Substitutions in an antibody Fv against transcription elongation factor 1 homolog

The target is transcription elongation factor 1 homolog from flowering plants (Mesangiospermae): MSKLLVQPKLDTTFPCPFCNHRDSVDCFIDLKHNCAQVVCFIWQENFSTKAHPLTEPVDVYAEWIDACVAVNNQLDDDAV

The starting Fv, with each chain numbered sequentially: VH: EVQLVQSGAEVKKPGESLRISCKGSGYTNYMQTLEWVRQMPGKGLEWMGDIVPEFDSSTYSPSFQGHVTISADKSISTAYLQWSSLKASDTAMYYCARTIIIRGELIEYWGQGTLVTVSS VL: DIVMTQTPLSLPVTPGEPASISCKSSQSLYDSYYGRNYLTWYLQKPGQSPQLLIYWASNRASGVPDRFSGSGSGTDFTLKISRVEAEDVGVYYCQNDLADVPTFGQGTKLEIK

Predicted starting complex, target first:
């Protein structure tokens, strides 16, 4: 009972930023609800964001990496 | 291990309100659509609506729009189905279900069902 | 809403024989962007919650025996059981999983005769 889920056959193997496994990150895009998520199924770390019809799995993953970097950089006024 | 545990059976009168619940446990960190399905006594399955709890985004079948409310409390991994005014025709079994995709494989979990009886 | 029509509605079978259930949709369930038919099959055994059998028309769910197979595309889909066993008794449902409202078929009750 899932609405259109985007899972690229060859791009399901994103590396998890929290572990050394290359084949541990899944991406889900739900265009009915305009949302997306990437999940490490080993560590259960995840990131959720809004999605549009043009959103691709790599875009969601890149947002996750950027969010991880931004957390590491929260020690000064130049938050990014 | 993901499990969906629903609240217990209910006996109500027409016009009363009711909220039933579906609590997830185990591997629940996936943003997944949680769905509600009705089965009237001796009848088939009817999709009622769904919710993505992370974004509080719900959709409804036109048959149930305005009659039920689907909501969730992500902090306790629980979804709800609510009536503000029950009808006798709401007598049915109600299931919650949840779908996840792991490495291109679709996996689906179902709650045990909640029997709701509405009678004078 | 997409109307899902199952045939037959009642299916008595002899154990060990094959069974076949048809599901027809009022609109195509094929999505050309993803290259999939969004048709799902369920089994509800007596007294149990429904369970997933087949997703995307032909993919067996985890733990489903290989005697179950799904086929078809567009508007015409088929569930086959190569050799029916006693544990296969119950009601089979197809579901459109493409539209915003994922409607079910009426169900097919499979019984041992």
């Amino acid at each position: 009972m899932s609405k259109l889920l985007v899972q690229p056959k060859l791009d399901t193997t994103f590396p998890c930023p929290f572990c050394n496994h290359r084949d541990s990150v899944d991406c889900f895009i739900d265009l009915k609800h305009n949302c997306a998520q990437v999940v490490c199924f080993i560590w259960q770390e995840n990131f959720s964001t809004k999605a549009h019809p043009l959103t691709e799995p790599v875009d969601v993953y890149a947002e996750w990496i950027d969010a991880c970097v931004a957390v590491n950089n929260q020690l000064d006024d130049d938050a990014v | 291990e993901v499990q969906l545990v629903q609240s217990g059976a209910e006996v109500k009168k027409p016009g009363e309100s009711l909220r039933i619940s579906c609590k997830g446990s185990g591997y629940t960190n996936y943003m997944q659509t949680l769905e509600w399905v009705r089965q009237m006594p001796g009848k088939g399955l009817e999709w009622m609506g769904d919710i993505v709890p992370e974004f509080d985004s719900s959709t409804y079948s036109p048959s149930f729009q305005g009659h039920v409310t689907i909501s969730a409390d992500k902090s306790i991994s629980t979804a709800y189905l609510q009536w503000s005014s029950l009808k006798a025709s709401d007598t049915a079994m109600y299931y919650c279900a949840r779908t996840i995709i792991i490495r291109g494989e679709l996996i689906e979990y179902w709650g045990q069902g909640t029997l709701v009886t509405v009678s004078s | 809403d997409i109307v899902m029509t199952q045939t037959p509605l009642s299916l008595p079978v002899t154990p060990g024989e094959p069974a076949s259930i048809s599901c027809k949709s009022s609109q195509s369930l094929y999505d050309s962007y993803y290259g999939r038919n969004y048709l799902t099959w369920y089994l509800q055994k007596p007294g149990q919650s429904p369970q997933l059998l087949i997703y995307w028309a032909s993919n067996r769910a985890s733990g489903v025996p290989d005697r179950f197979s799904g086929s078809g595309s567009g508007t015409d889909f088929t569930l086959k059981i190569s050799r029916v066993e006693a544990e296969d008794v119950g009601v089979y449902y197809c579901q459109n999983d493409l539209a915003d409202v994922p409607t079910f078929g009426q169900g097919t009750k499979l019984e041992i005769k």

All structures and changes in binding described here are computed, not measured.

Round 1. Scoring of heavy-chain D50→F, T99→D and G104→V together places predicted binding below the reference, which is the starting Fv. In CDR-H2, D50 forms a salt bridge with target K32 and a hydrogen bond to target H33, neither of which phenylalanine can supply. In CDR-H3, T99 only grazes the target and G104 has no stable contact. The variant cannot be placed reliably, so losing the aspartate is only a plausible cause.

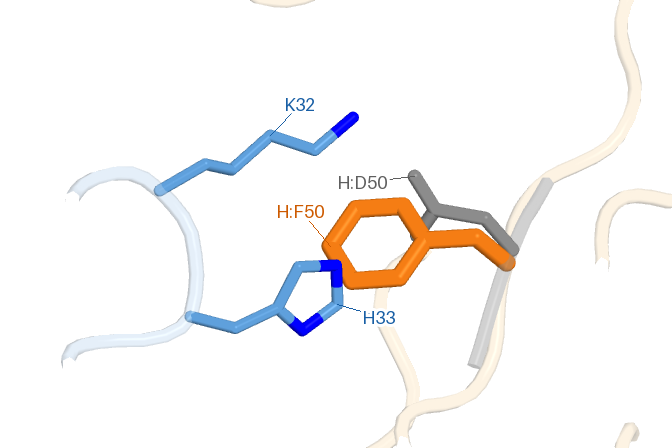
Heavy-chain D50→F laid onto the reference pose by target K32 and H33, with the old side chain gray, the new one orange and target residues blue. Here and below, any dashes link polar atoms that lie close in one sampled model; the discussion ignores those that don't recur across predictions.

Round 2. Here is the call for heavy-chain I102→L: predicted binding is flat. Isoleucine at this CDR-H3 position brushes target D26, while leucine rests against target F41. That hydrophobic gain may be offset in CDR-H1, where N29 loses its backbone hydrogen bond to target Q37 and M31 leaves target C35 and A36.

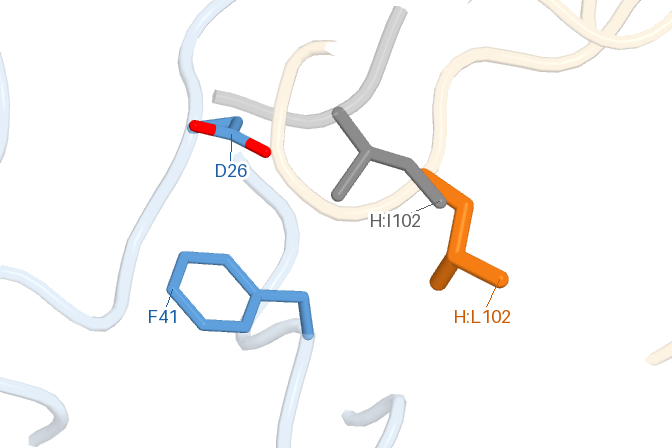
Heavy-chain I102→L with target D26 and F41.

Round 3. The heavy-chain E108→A variant's modelled binding parallels the reference. Alanine gives up the glutamate's packing against target M1, and heavy-chain R103 loses a backbone hydrogen bond to target D26. Neither CDR-H3 contact seems essential.

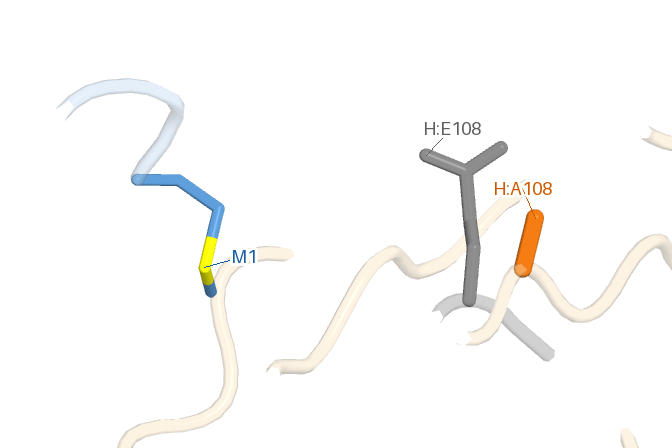
Heavy-chain E108→A with target M1.

Round 4. Scoring of heavy-chain I102→R puts predicted binding level with the reference. Arginine could pair with target D26, but it only skims that residue and F41. With isoleucine, leucine and arginine faring alike, position 102 looks peripheral.

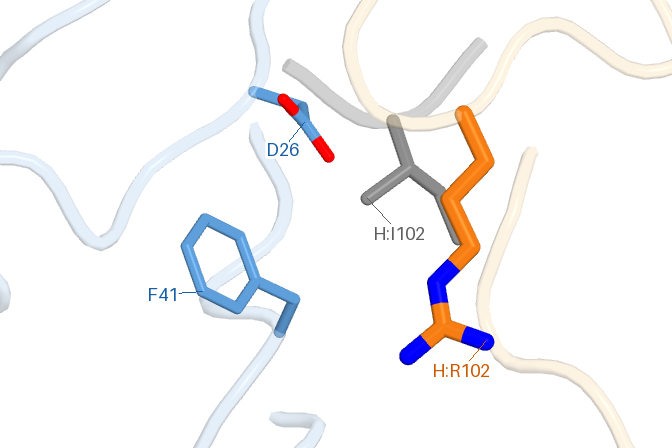
Heavy-chain I102→R with target D26 and F41.

Round 5. For heavy-chain N29→V and D50→E with light-chain D97→G, the call is that predicted binding is flat. V29 loses the asparagine's hydrogen bond to the target Q44 backbone but extends its packing to target V39 and N46. E50 retains the carboxylate and the bonds to target K32 and H33. In CDR-L3, G97 trades packing on target M1 for a backbone hydrogen bond with target K3. Gains and losses may cancel.

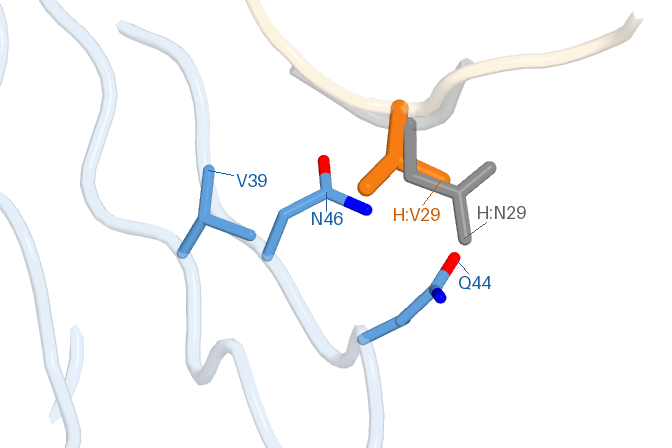
Heavy-chain N29→V with target V39, Q44 and N46.

Round 6. With heavy-chain Y30→R, R103→S and L106→M, modelled binding parallels the reference. In CDR-H1, Y30 lies against target F28 and V39; arginine keeps V39, leaves F28 and forms a salt bridge with target D26. S103 preserves the backbone hydrogen bond to D26 but loses contact with target F41. Neither residue at 106 holds a contact. The new charge pair brings no net benefit in this combination.

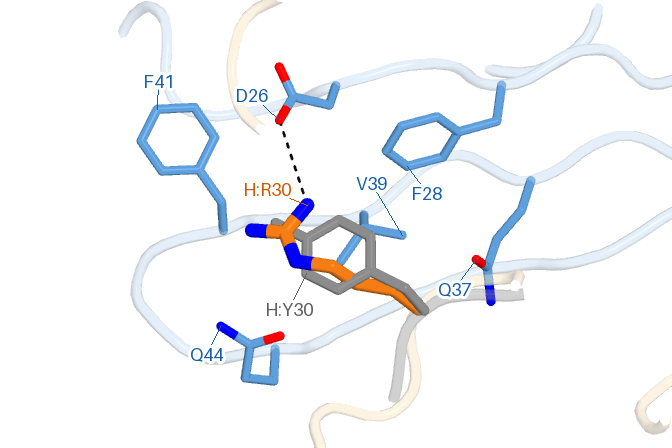
Heavy-chain Y30→R with target D26, F28, Q37, V39, F41 and Q44.

Round 7. Scoring of heavy-chain Y30→F and E108→L with light-chain D97→V leaves predicted binding level with the reference. L108 and V97 both pack against target M1, as the acidic residues did. F30 slips off target F28 and V39, and heavy-chain N29 loses hold of target Q44. The contacts do not explain why these losses cost so little.

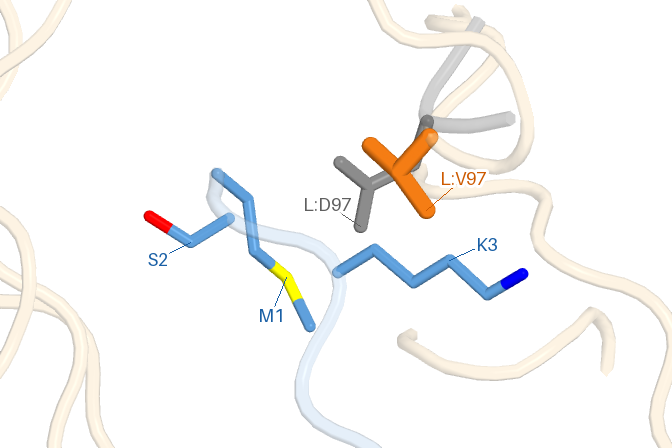
Light-chain D97→V with target M1, S2 and K3.

Round 8. The call for heavy-chain V52→F and E54→Y with light-chain D97→P is that predicted binding is down. In CDR-H2, F52 meets target H33 and C35 just as valine did, and Y54 turns a glancing contact with target S48 into packing. P97 loses target M1, as do heavy-chain E35 and E108, and the pose moves. Aromatic bulk or a stiffened CDR-L3 could be responsible, so the starting Fv remains the reference.

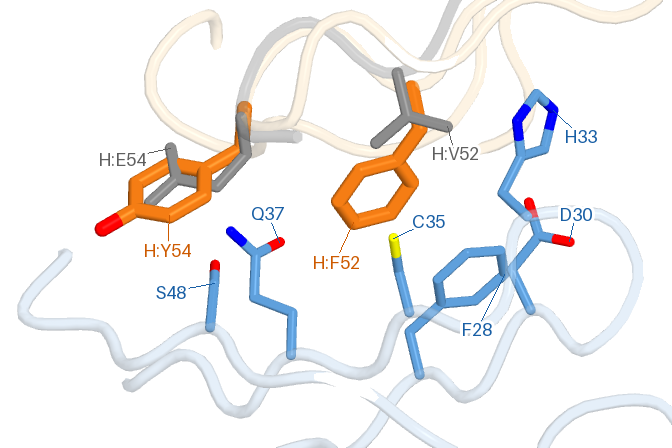
Heavy-chain V52→F and E54→Y with target F28, D30, H33, C35, Q37 and S48.

Round 9. The heavy-chain N29→P variant's modelled binding outperforms the reference. Proline keeps the backbone hydrogen bond to target Q37 and the packing on Q44, gives up the bond to the Q44 backbone, and adds target V39. Valine also reaches V39 in round 5 with no net gain, though alongside other substitutions. Proline's ring may additionally hold CDR-H1 in a shape that suits these target strands. This variant becomes the reference.

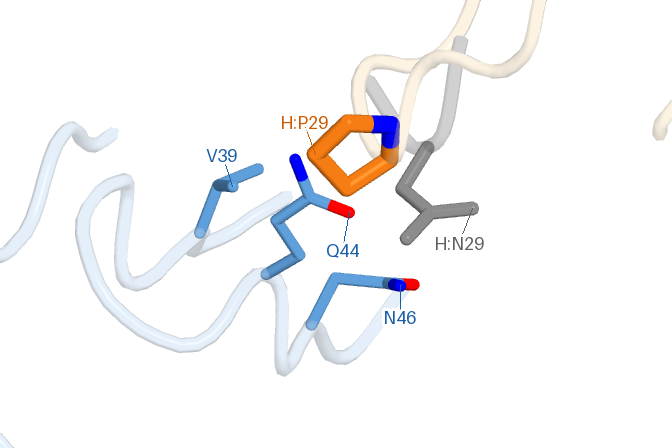
Heavy-chain N29→P with target V39, Q44 and N46.

Round 10. Scoring of heavy-chain Y30→L places predicted binding far above the reference. Beside P29, tyrosine hydrogen-bonds to target D26 and lies against D26, F28 and V39. Leucine keeps only the hydrophobic pair, F28 and V39, and the Fv repositions. Heavy-chain E35 swaps packing on target M1 for a hydrogen bond to S2, while heavy-chain M31 and F55 pick up target A36 and K50, respectively. A compact aliphatic side chain may allow a better seating than the larger residues tried here. L30 joins P29 in the reference.

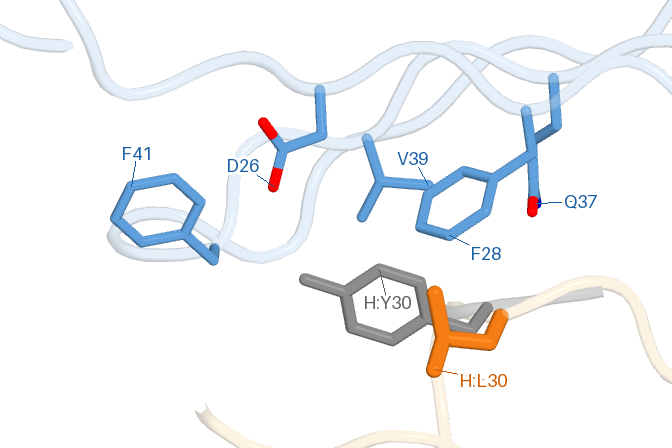
Heavy-chain Y30→L with target D26, F28, Q37, V39 and F41.

Round 11. Here is the call for heavy-chain Y27→F: predicted binding is sharply down. This CDR-H1 tyrosine only lightly touches target Q44 and N46, and phenylalanine has no lasting contact. The pose changes, and heavy-chain P29 loses target Q37, V39 and Q44. The hydroxyl may help position the loop, although its own contacts do not account for so large a drop.

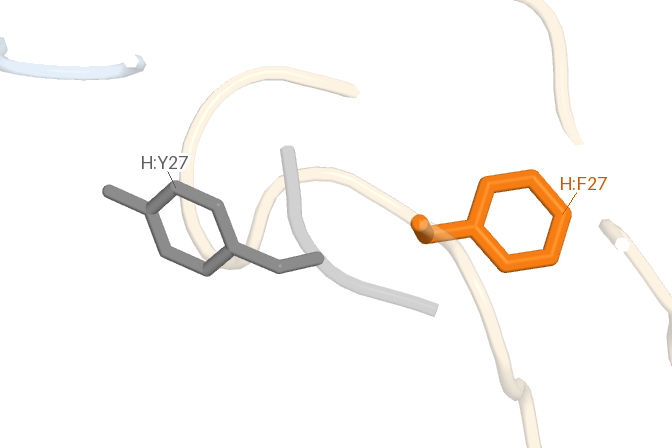
Heavy-chain Y27→F, with the old binder laid onto the new pose and no target residue near enough to draw.

Round 12. The light-chain Y33→R variant's modelled binding underperforms the reference by a wide margin. In the reference, this CDR-L1 tyrosine packs against target K9 and L10 and hydrogen-bonds to the L10 backbone. Arginine instead reaches target E56 and the backbones of P53 and T55. The Fv shifts, and heavy-chain E35, T99 and L106 lose their respective contacts with target S2, V6 and K3. The new salt bridge apparently cannot replace the hold on the target's N-terminal segment.

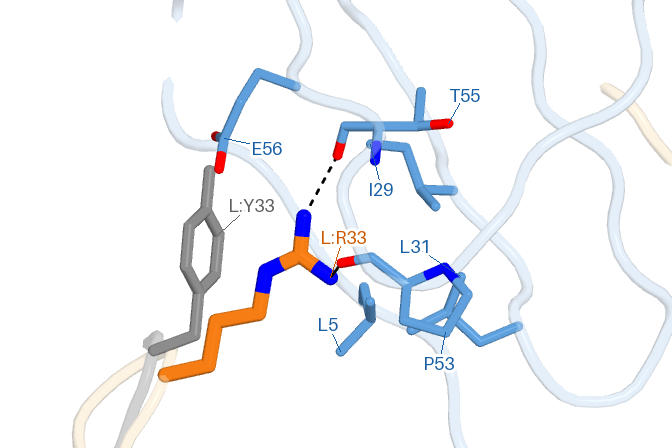
Light-chain Y33→R, with the old binder laid onto the new pose, among target L5, I29, L31, P53, T55 and E56.

Round 13. Scoring of heavy-chain L34→I sets predicted binding level with the reference. Neither isomer at this CDR-H1 position engages the target. Heavy-chain L30 loses target V39 and M31 loses target A36, at no evident cost. The substitution is not carried forward.

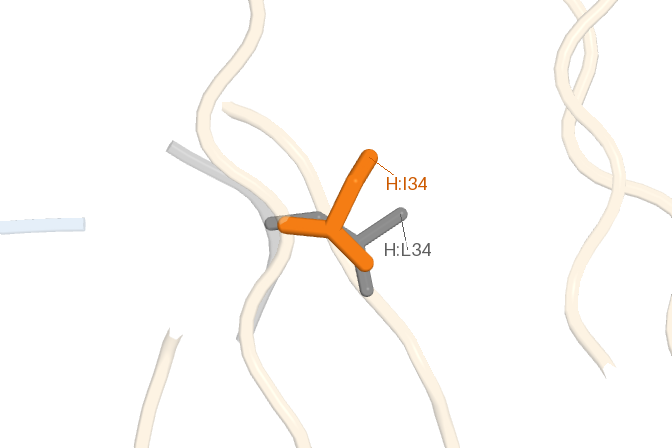
Heavy-chain L34→I, with no target residue near enough to draw.

Round 14. For light-chain Y33→M, the call is that predicted binding is steeply down. Methionine is hydrophobic but has neither ring nor hydroxyl, and it fails to hold target K9 or L10. Heavy-chain E35 and T99 again lose target S2 and V6, suggesting that the tyrosine steadies contacts well beyond its own.

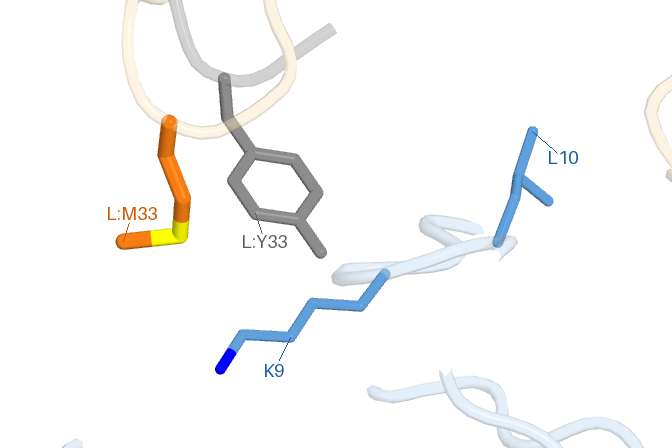
Light-chain Y33→M with target K9 and L10.

Round 15. With heavy-chain Q32→E, L34→I and E108→D, modelled binding outperforms the reference. Positions 32 and 34 have no stable target contact before or after, and the shorter D108 loses the salt bridge that E108 makes with target K3 in this pose. Heavy-chain Y27 gains a hydrogen bond to the target Q44 backbone. The effect may be indirect, through loop shape or charge, and no single substitution can be credited; L34→I alone is neutral. All three enter the reference.

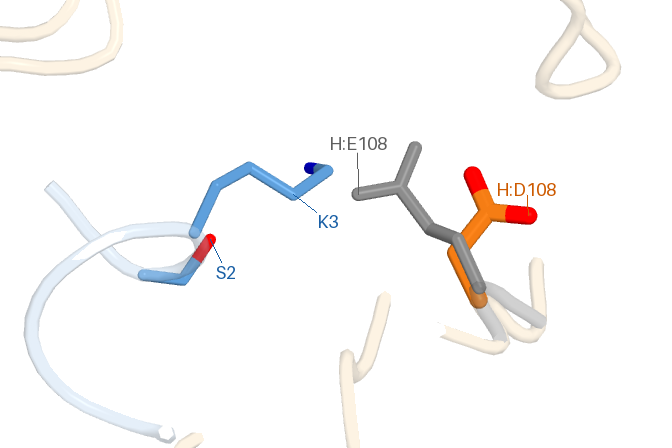
Heavy-chain E108→D with target S2 and K3.

Round 16. Scoring of light-chain Y33→F places predicted binding below the reference. The ring still packs against target K9, but both the packing and the hydrogen bond at L10 disappear. Heavy-chain E35 and T99 once more lose target S2 and V6, and light-chain D31 loses target L4. The drop is milder than with arginine or methionine, though against a newer reference, which suggests that both ring and hydroxyl contribute.

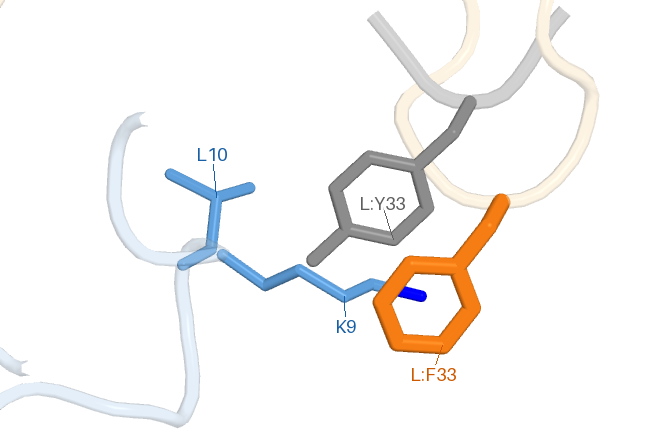
Light-chain Y33→F with target K9 and L10.

The best design overall is the round 15 variant, carrying heavy-chain N29→P, Y30→L, Q32→E, L34→I and E108→D. Its interface is modelled with confidence, and its predicted binding is far above that of the starting Fv.

Its sequence: VH: EVQLVQSGAEVKKPGESLRISCKGSGYTPLMETIEWVRQMPGKGLEWMGDIVPEFDSSTYSPSFQGHVTISADKSISTAYLQWSSLKASDTAMYYCARTIIIRGELIDYWGQGTLVTVSS VL: DIVMTQTPLSLPVTPGEPASISCKSSQSLYDSYYGRNYLTWYLQKPGQSPQLLIYWASNRASGVPDRFSGSGSGTDFTLKISRVEAEDVGVYYCQNDLADVPTFGQGTKLEIK

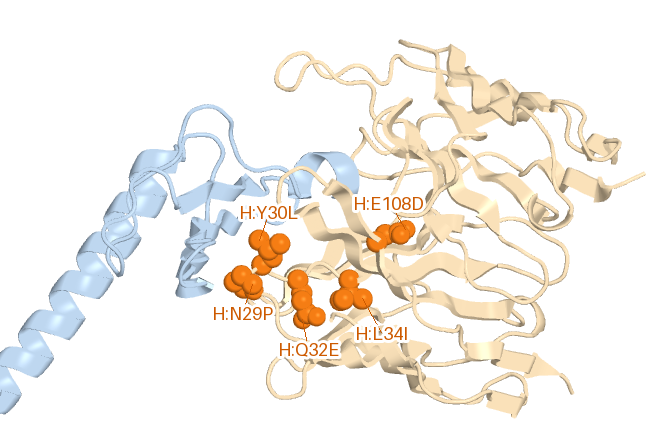
The final complex, with the target pale blue, the binder pale orange and side chains that differ from the start as orange spheres.

Against the target's strands, the predictions favor compact nonpolar residues in heavy-chain CDR-H1: proline at 29 against target V39 and Q44, and leucine at 30 against target F28. They also favor tyrosine at heavy-chain 27, which bonds to the target Q44 backbone. Heavy-chain M31 and F55 cover target C35, while an acid at heavy-chain 50 suits target K32 and H33, though these are not tested singly.

Along the target's N-terminal segment, the predictions favor tyrosine at light-chain 33, with its ring against target K9 and L10 and a hydrogen bond to the L10 backbone. In the final model, light-chain D97 pairs with target K3, heavy-chain E35 bonds to target S2, and light-chain Y34, R36, Y38 and W56 surround target Q7.

The predictions weigh against replacing heavy-chain Y27 or light-chain Y33, even with phenylalanine. Less certainly, since those substitutions come in groups, they disfavor added aromatic bulk at heavy-chain 50, 52 and 54 and proline at light-chain 97. Heavy-chain 102 appears tolerant, and neither new salt bridge, to target D26 or E56, comes with a predicted gain.